Residue replacements in a minibinder against an Elysia Apple domain-containing protein

Target, an Apple domain-containing protein from Elysia (possibly a single domain of it): MFDFHLIEELQNSTTQEKSCKELGYDGLAILNTPETYRYALKLTDYFWSVLPTDIYIGVHFRPELVESLWDDGTPPRSDAPFYRNPPFAVPWYPCGGLDIYRRLRMLGGHTAVPALCGNHKNTASEGMGSTKIGDLQTTSRTVLSVSKISSYLECAVLCSMSYDCRAAEFNSDLLTCTVVGEHTSTGTLAPLTKPEIKTFIRIFFR

Starting minibinder: MLKINVDFEKKDKSKESKVYEIAEKIIDKALKKYGLKGDFELKIKAPKISESKKKIYIFMFEKKNGEPYLHIKIID

This is the structural model for those sequences.
Amino acid sequence: MFDFHLIEELQNSTTQEKSCKELGYDGLAILNTPETYRYALKLTDYFWSVLPTDIYIGVHFRPELVESLWDDGTPPRSDAPFYRNPPFAVPWYPCGGLDIYRRLRMLGGHTAVPALCGNHKNTASEGMGSTKIGDLQTTSRTVLSVSKISSYLECAVLCSMSYDCRAAEFNSDLLTCTVVGEHTSTGTLAPLTKPEIKTFIRIFFR
Amino acid sequence: MLKINVDFEKKDKSKESKVYEIAEKIIDKALKKYGLKGDFELKIKAPKISESKKKIYIFMFEKKNGEPYLHIKIID
């Protein structure tokens, strides 16, 4: 599914990133979705079973922003399996990895450990979710984009390809797709009925 | 609940919207035929460029574990 590559040679974080680029990858692997994270676990499971160790991945502290971000510039998800969430955003943990307990973790970067290489675009080609008639009932939500689209299925694809998408609303009267990130349900979940809207509610883990 | 798997391939970029329209019509017919509500579970992939020279429209409707299941494959 994902084009990841494990460098088994033990090297520091900076050297590993250079090695990934020399091999023709964009850099260290981005594990910004449940699917990429699960695939990374599967790919590295045999190596880890022989030599449990941290493995460098493509998340870094950005001093100018005082944030730790994936190398494509996207923020870690609030439900991502980091040791501490949000991940540390401090200069003495400048890089990240898959730790010996198989969690995501910000690291010092000096220790010689393996690395996972990857490409930074089109990291997933599929998504899963439930389809509902009506709009997304929320007390708060982050709108990631609104675009002109002719069909519900295309709207679901846009959500599935977006790192941060949690739901997408397709309005058949306006031919718009609203891609929604983090959001908070209304609690009672008695949604307003808008028959012109189909909502894709993303499912990550079953 | 109806589970739907949609898999696309297309001959060129200019036909992106057409494959989505075909799949939506198939889904609508399946929902009506079995008297199902508009809710369903959807697994969907981004379309990829097909190497096939033929147009292929395949759909298979079945029950798995007592649940209706629809597989749609379109190469157009």
């Amino acid at each position: 599914m994902f084009d990841f590559h494990l460098i088994e040679e033990l090297q520091n974080s900076t050297t590993q990133e250079k090695s990934c680029k020399e091999l023709g990858y964009d850099g260290l692997a981005i594990l910004n979705t449940p699917e990429t994270y699960r695939y990374a676990l599967k790919l590295t499971d045999y190596f880890w079973s022989v030599l449990p160790t941290d493995i460098y991945i493509g998340v870094h502290f950005r001093p100018e922003l005082v944030e730790s971000l994936w190398d494509d510039g996207t923020p870690p998800r609030s439900d991502a399996p980091f040791y501490r969430n949000p991940p540390f955003a401090v200069p003495w943990y400048p890089c990240g990895g898959l730790d010996i307990y198989r969690r995501l973790r910000m690291l010092g970067g000096h220790t010689a450990v393996p690395a996972l290489c990857g490409n930074h675009k089109n990291t997933a080609s599929e998504g899963m979710g439930s389809t509902k008639i009506g709009d997304l009932q929320t007390t708060s939500r982050t709108v990631l984009s609104v675009s002109k689209i002719s069909s519900y299925l295309e709207c679901a694809v846009l959500c599935s390809m977006s790192y941060d998408c949690r739901a997408a609303e397709f309005n058949s009267d306006l031919l718009t797709c609203t891609v929604v990130g983090e959001h908070t349900s209304t609690g009672t979940l008695a949604p307003l009925t808008k028959p012109e809207i189909k909502t894709f509610i993303r499912i990550f883990f079953r | 609940m109806l589970k739907i798997n949609v898999d696309f391939e297309k001959k060129d970029k200019s036909k992106e919207s057409k494959v989505y329209e075909i799949a939506e019509k198939i889904i609508d017919k399946a929902l009506k035929k079995y008297g199902l509500k508009g809710d369903f579970e959807l697994k969907i992939k981004a379309p990829k460029i097909s190497e096939s020279k033929k147009k292929i429209y395949i759909f298979m409707f079945e029950k798995k574990n007592g649940e209706p299941y629809l597989h749609i494959k379109i190469i157009d």

Every structure and binding outcome described here was predicted by computation, and none was measured.

1. The first candidate made F40T+E41W+I44S in the second strand of the starting binder, the initial template. F40 lay against target T131, E41 formed a salt bridge with target R206, and I44 touched target L153 and V157. The combination was expected to reduce affinity greatly. No reliable binding pose emerged, perhaps because a charge pair and hydrophobic packing were removed together.

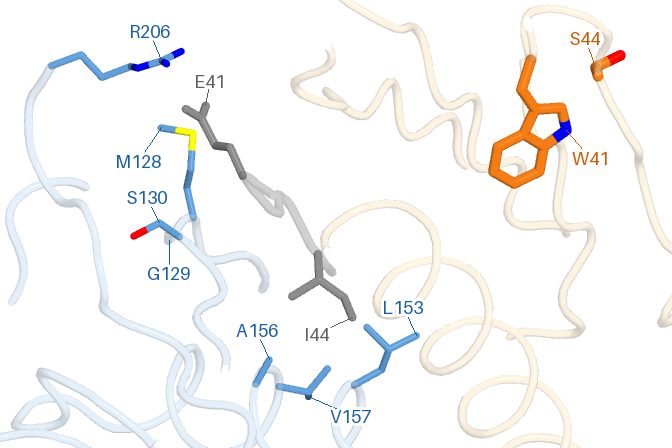
I44S and E41W (old side chains gray, new ones orange) are shown with target M128, L153, V157 and R206 (blue). In every panel, a dashed line is a polar contact in that particular model; only those that persist from model to model count as bonds in the text.

2. E24D+D39E exchanged two acidic side chains. Binder E24 had hydrogen-bonded to the backbone of target Y152 and L153, while D39 paired with target K132. Affinity was expected to fall, and the binder could not be placed confidently. Since both charges were preserved, side-chain reach probably mattered.

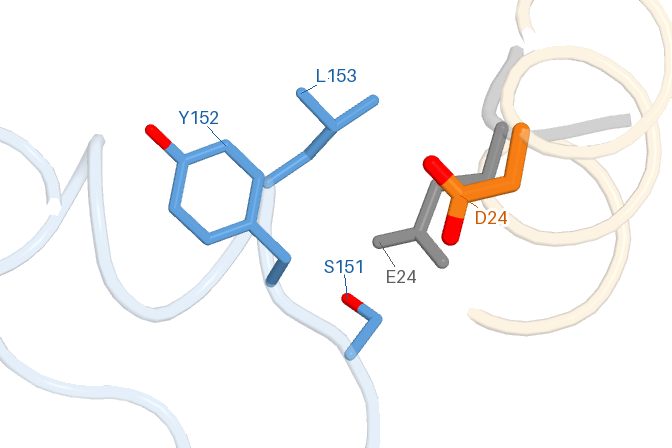
E24D is shown beside target S151, Y152 and L153.

3. In F40M+K43M+A46S, the original residues had touched target T131, E126 and M161, respectively. A large loss of affinity was predicted. The pose became uncertain, possibly because methionine could not reproduce K43's salt bridge and serine suited the nonpolar M161 less well.

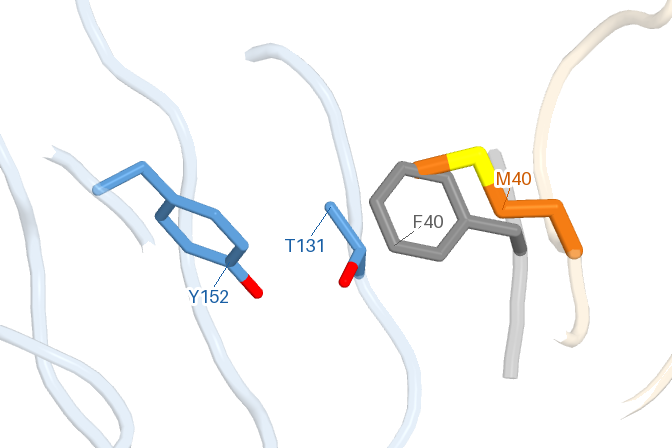
F40M appears with target T131 and Y152.

4. D39G+L42M+A46S changed a strand leucine resting on target L153 and F200, along with loop residues touching target K132 and M161. This was expected to reduce affinity sharply. No convincing complex formed in the model; a lost charge and added flexibility may both have contributed.

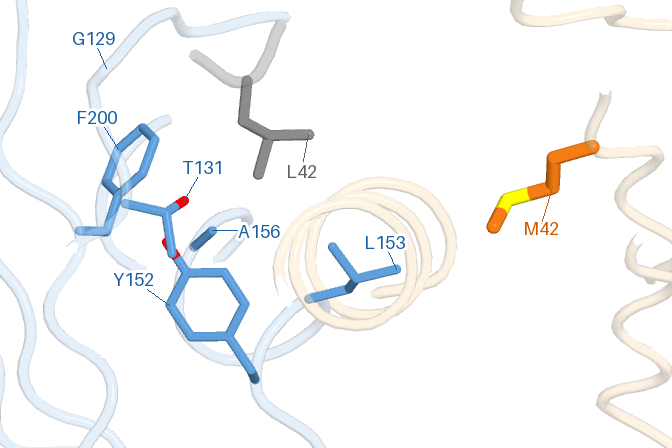
L42M is drawn among target Y152, L153, A156 and F200.

5. F8W+Y20L altered two binder aromatics. F8, in the first strand, grazed target L153, whereas helical Y20 covered target L153, E154 and V157. Predicted affinity dropped steeply. The pose was unresolved, but leucine may have covered the target helix poorly, or tryptophan crowded the binder's core.

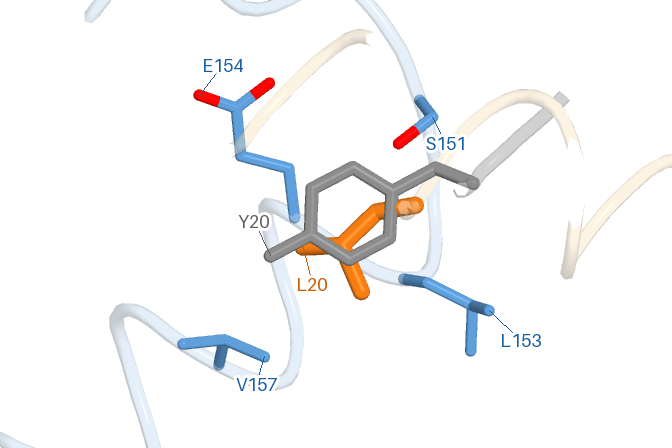
Y20L faces target L153, E154 and V157.

6. I26A+F40Y changed a helix residue with no consistent target contact and the strand residue beside target T131. The pair was expected to reduce affinity. No dependable pose was available to explain why, although trimming isoleucine could have loosened the binder's own fold.

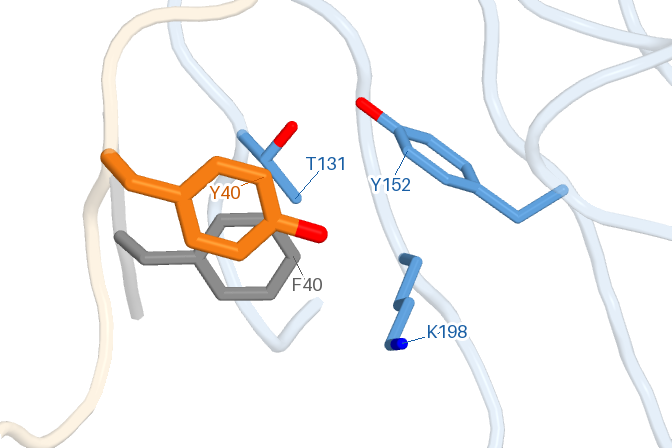
F40Y is shown near target T131, Y152 and K198.

7. Next came S17K+F40Y+A46P. Helical S17 had brushed target S150, F40 lay on target T131, and loop residue A46 touched target M161 and shared a backbone hydrogen bond with target S125. These replacements were expected to enhance affinity, and the candidate became the template. Y40 retained the T131 contacts, and K17 lightly touched target S150 and E154. P46 lost the backbone bond but packed against both target V157 and M161. Proline may have stiffened the loop while adding nonpolar contact, though its contribution was not isolated.

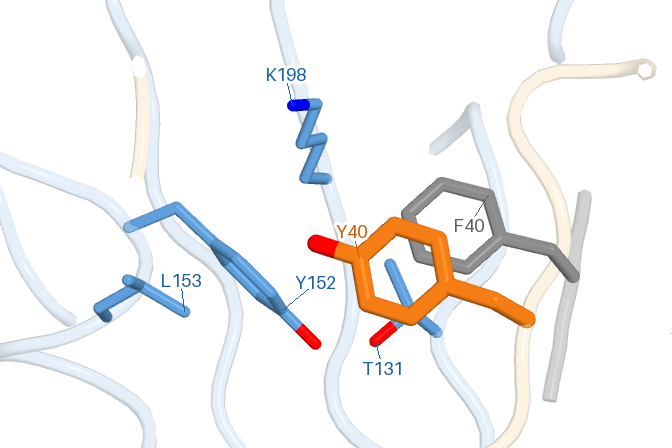
F40Y appears with target T131, Y152, L153 and K198.

8. K17Q+K43Y replaced two lysines, one skimming target S150 and E154, the other salt-bridged to target E126. The modelled result was much weaker binding. Q17 hydrogen-bonded to S150, and Y43 hydrogen-bonded to E126 while touching target L65 and M128. However, K43's salt bridge disappeared, as did that between binder E41 and target R206. Those charge pairs were plausibly worth more than the new contacts.

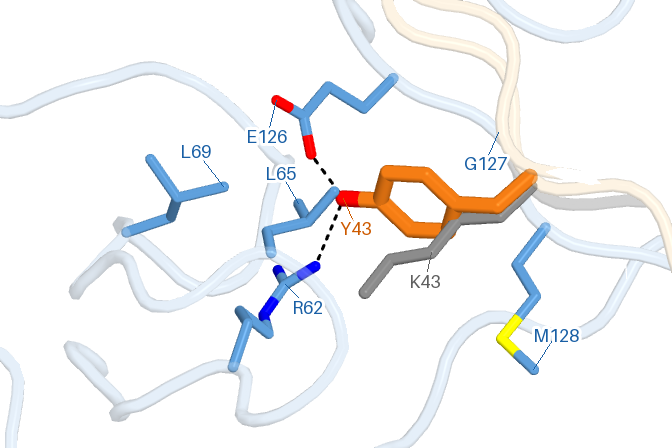
K43Y is drawn with target L65, E126 and M128.

9. Y20K+Y40F+L42W restored phenylalanine beside target T131 and changed two residues that rested on target L153. Affinity was expected to decline severely, and no trustworthy pose was found. Lysine probably made a poor substitute for an aromatic face, and tryptophan may have overfilled the leucine's space.

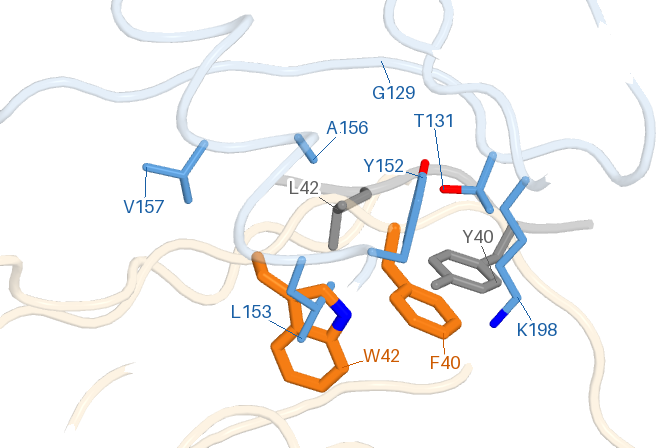
L42W and Y40F are shown with target T131, Y152, L153 and A156.

10. With Y20W+D39P+K43N, the affected contacts were Y20's on the target helix, D39's on target K132 and K43's on target E126. The set was expected to reduce affinity greatly. Placement was uncertain, with extra bulk, a constrained loop and the missing salt bridge all possible causes.

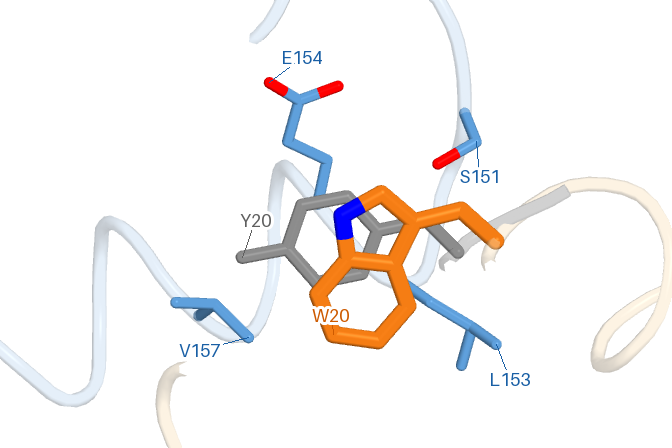
Y20W appears opposite target L153, E154 and V157.

11. E24D+G38P+K45P shortened the glutamate bonded to the backbone of target Y152 and L153, and put prolines at loop positions that grazed target T131 and lay against target E126. Predicted binding weakened substantially. D24 gained a salt bridge to target K198 but kept only the Y152 backbone bond. P38 touched target I133, P45 had no stable contact, and binder I44 left L153. Both candidates containing E24D fared poorly, suggesting that aspartate was too short here, although it was never tested alone.

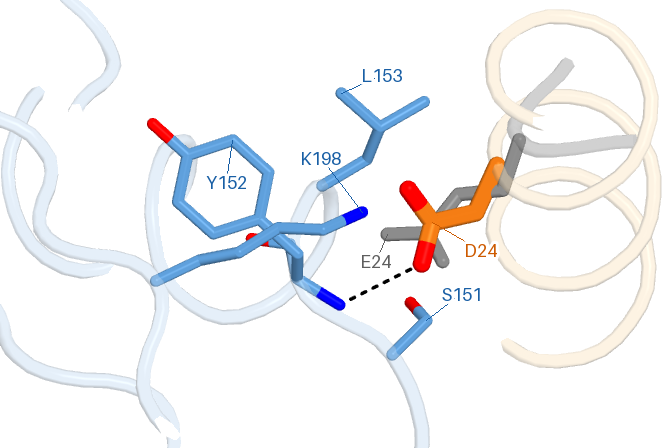
E24D is shown with target S151, Y152, L153 and K198.

12. K17N+L42W changed the lysine near target S150 and E154 and the leucine seated on target L153 and F200. A large reduction in affinity was expected. As with the earlier L42W candidate, no clear pose emerged, consistent with limited room at position 42.

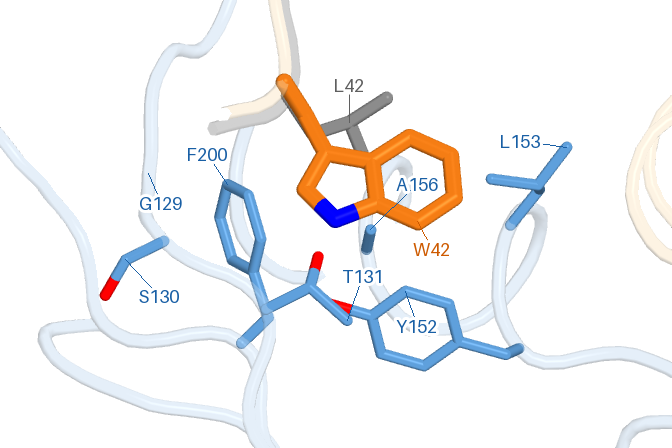
L42W is drawn among target G129, L153, A156 and F200.

13. D28W+P46Y introduced aromatics where helical D28 had just reached target K198 and P46 had met target V157 and M161. This was expected to reduce affinity markedly. The complex was poorly defined, perhaps reflecting added bulk or the loss of proline's rigidity.

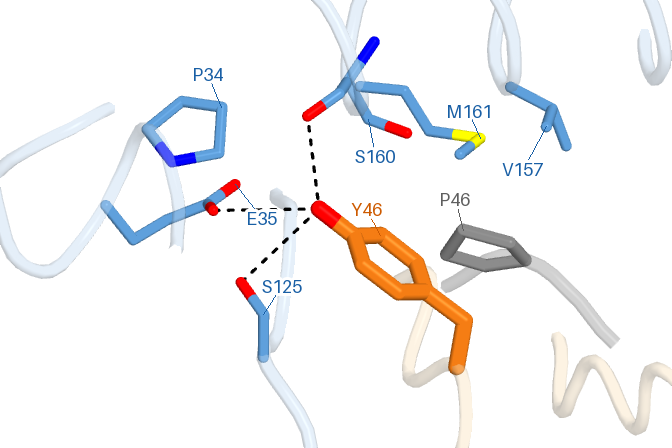
P46Y appears near target S125, V157, S160 and M161.

14. G38S+P46H altered the loops flanking the binder's second strand, where G38 skimmed target T131 and P46 lay on target V157 and M161. Computed affinity fell far below the template's, without a reliable pose. This again suggested a preference for a compact residue at 46, though losing glycine could also have mattered.

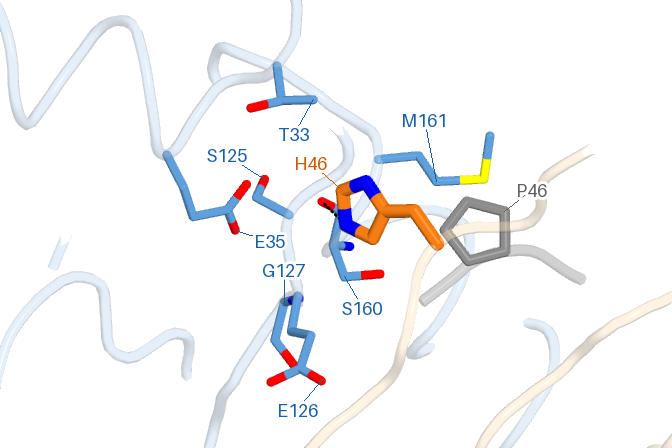
P46H is shown beside target S125, S160 and M161.

15. In F8Y+E41D+L42K, F8 had grazed target L153, E41 paired with target R206, and L42 sat against target L153 and F200. The candidate was expected to bind far more weakly. It could not be positioned with confidence; placing lysine's charge in a hydrophobic site was one likely cost.

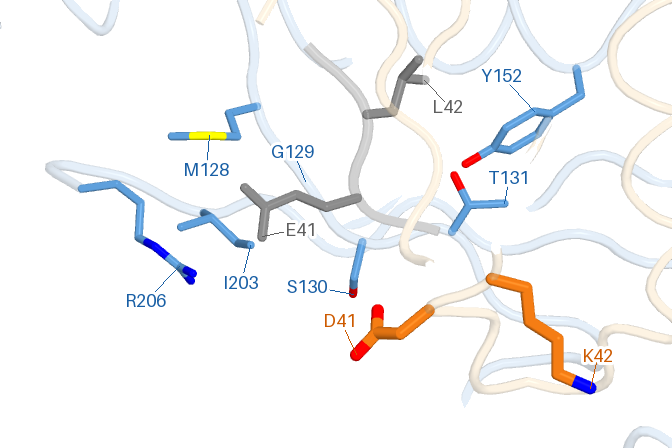
L42K and E41D are drawn with target M128, G129, I203 and R206.

16. A23G+D39E changed a helix alanine in slight contact with target L153 and the loop aspartate against target K132. The pair was expected to enhance affinity and was carried into the template. G23 remained marginal, while E39 kept the K132 contact and hydrogen-bonded to the backbone of target I133. Binder F8 and E41 gained packing on target L153 and I203, respectively, and binder E21 hydrogen-bonded to target S150. Longer reach at 39 and closer seating of the helix may have cooperated; D39E had brought no net benefit alongside E24D.

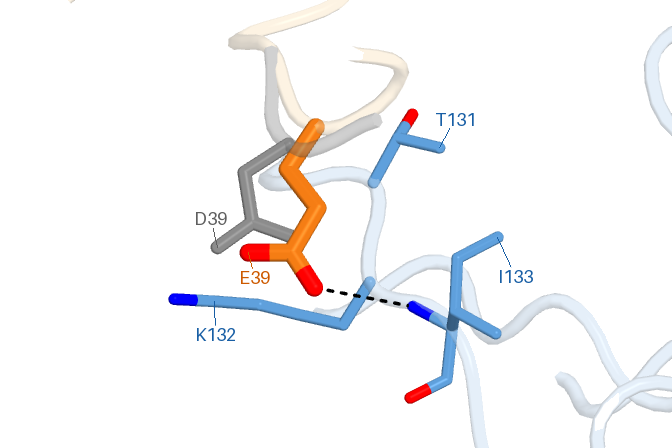
D39E appears with target T131, K132 and I133.

17. G38P+K45L replaced a glycine lightly touching target T131 and I133 and a lysine lying against target E126. These replacements were expected to reduce affinity greatly. P38 packed against I133 and L45 stayed on E126, but binder F8 and I44 lost target L153, and binder K17 lost a salt bridge to target E154. Both G38P candidates separated I44 from L153, hinting that proline shifted the strand, although both also removed K45's charge.

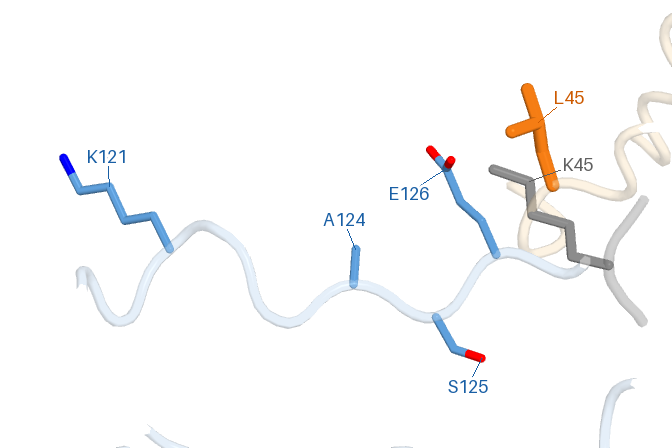
K45L is shown near target K121, A124, S125 and E126.

The best design was candidate 16, carrying S17K+A23G+D39E+F40Y+A46P. It was expected to bind much more strongly than the starting design, and its modelled interface was moderately confident.

Final sequence: MLKINVDFEKKDKSKEKKVYEIGEKIIDKALKKYGLKGEYELKIKPPKISESKKKIYIFMFEKKNGEPYLHIKIID

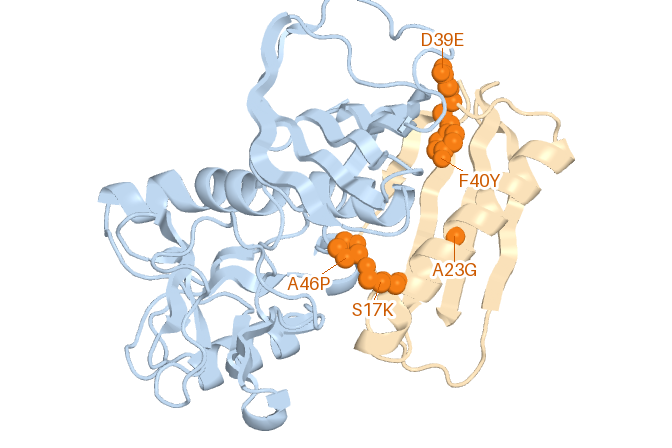
The final complex shows the target in pale blue and the binder in pale orange, with side chains changed from the start as orange spheres.

The predictions favored a binder strand whose residues 40, 42 and 44 paired through the backbone with target T131, G129 and G127. Beside it, medium-sized aliphatic residues L42, I44 and I27 and aromatics F8 and Y20 covered the target's hydrophobic patch of L153, V157 and F200. The favored design also had tyrosine at 40, glycine at 23 and a compact proline at 46 against target V157 and M161.

Around that core, the models preferred long, charged side chains: binder E24 and E39 reaching the target backbone, E21 meeting target S150, E41 paired with target R206, K17 with target E154, and K43 and K45 beside target E126. They disfavored candidates with bulk or charge at 42, aromatics at 46, proline at 38, shortened acids at 24 or 41, or loss of Y20, K43 or I44. Because every candidate combined replacements, these preferences for individual positions remained inferences.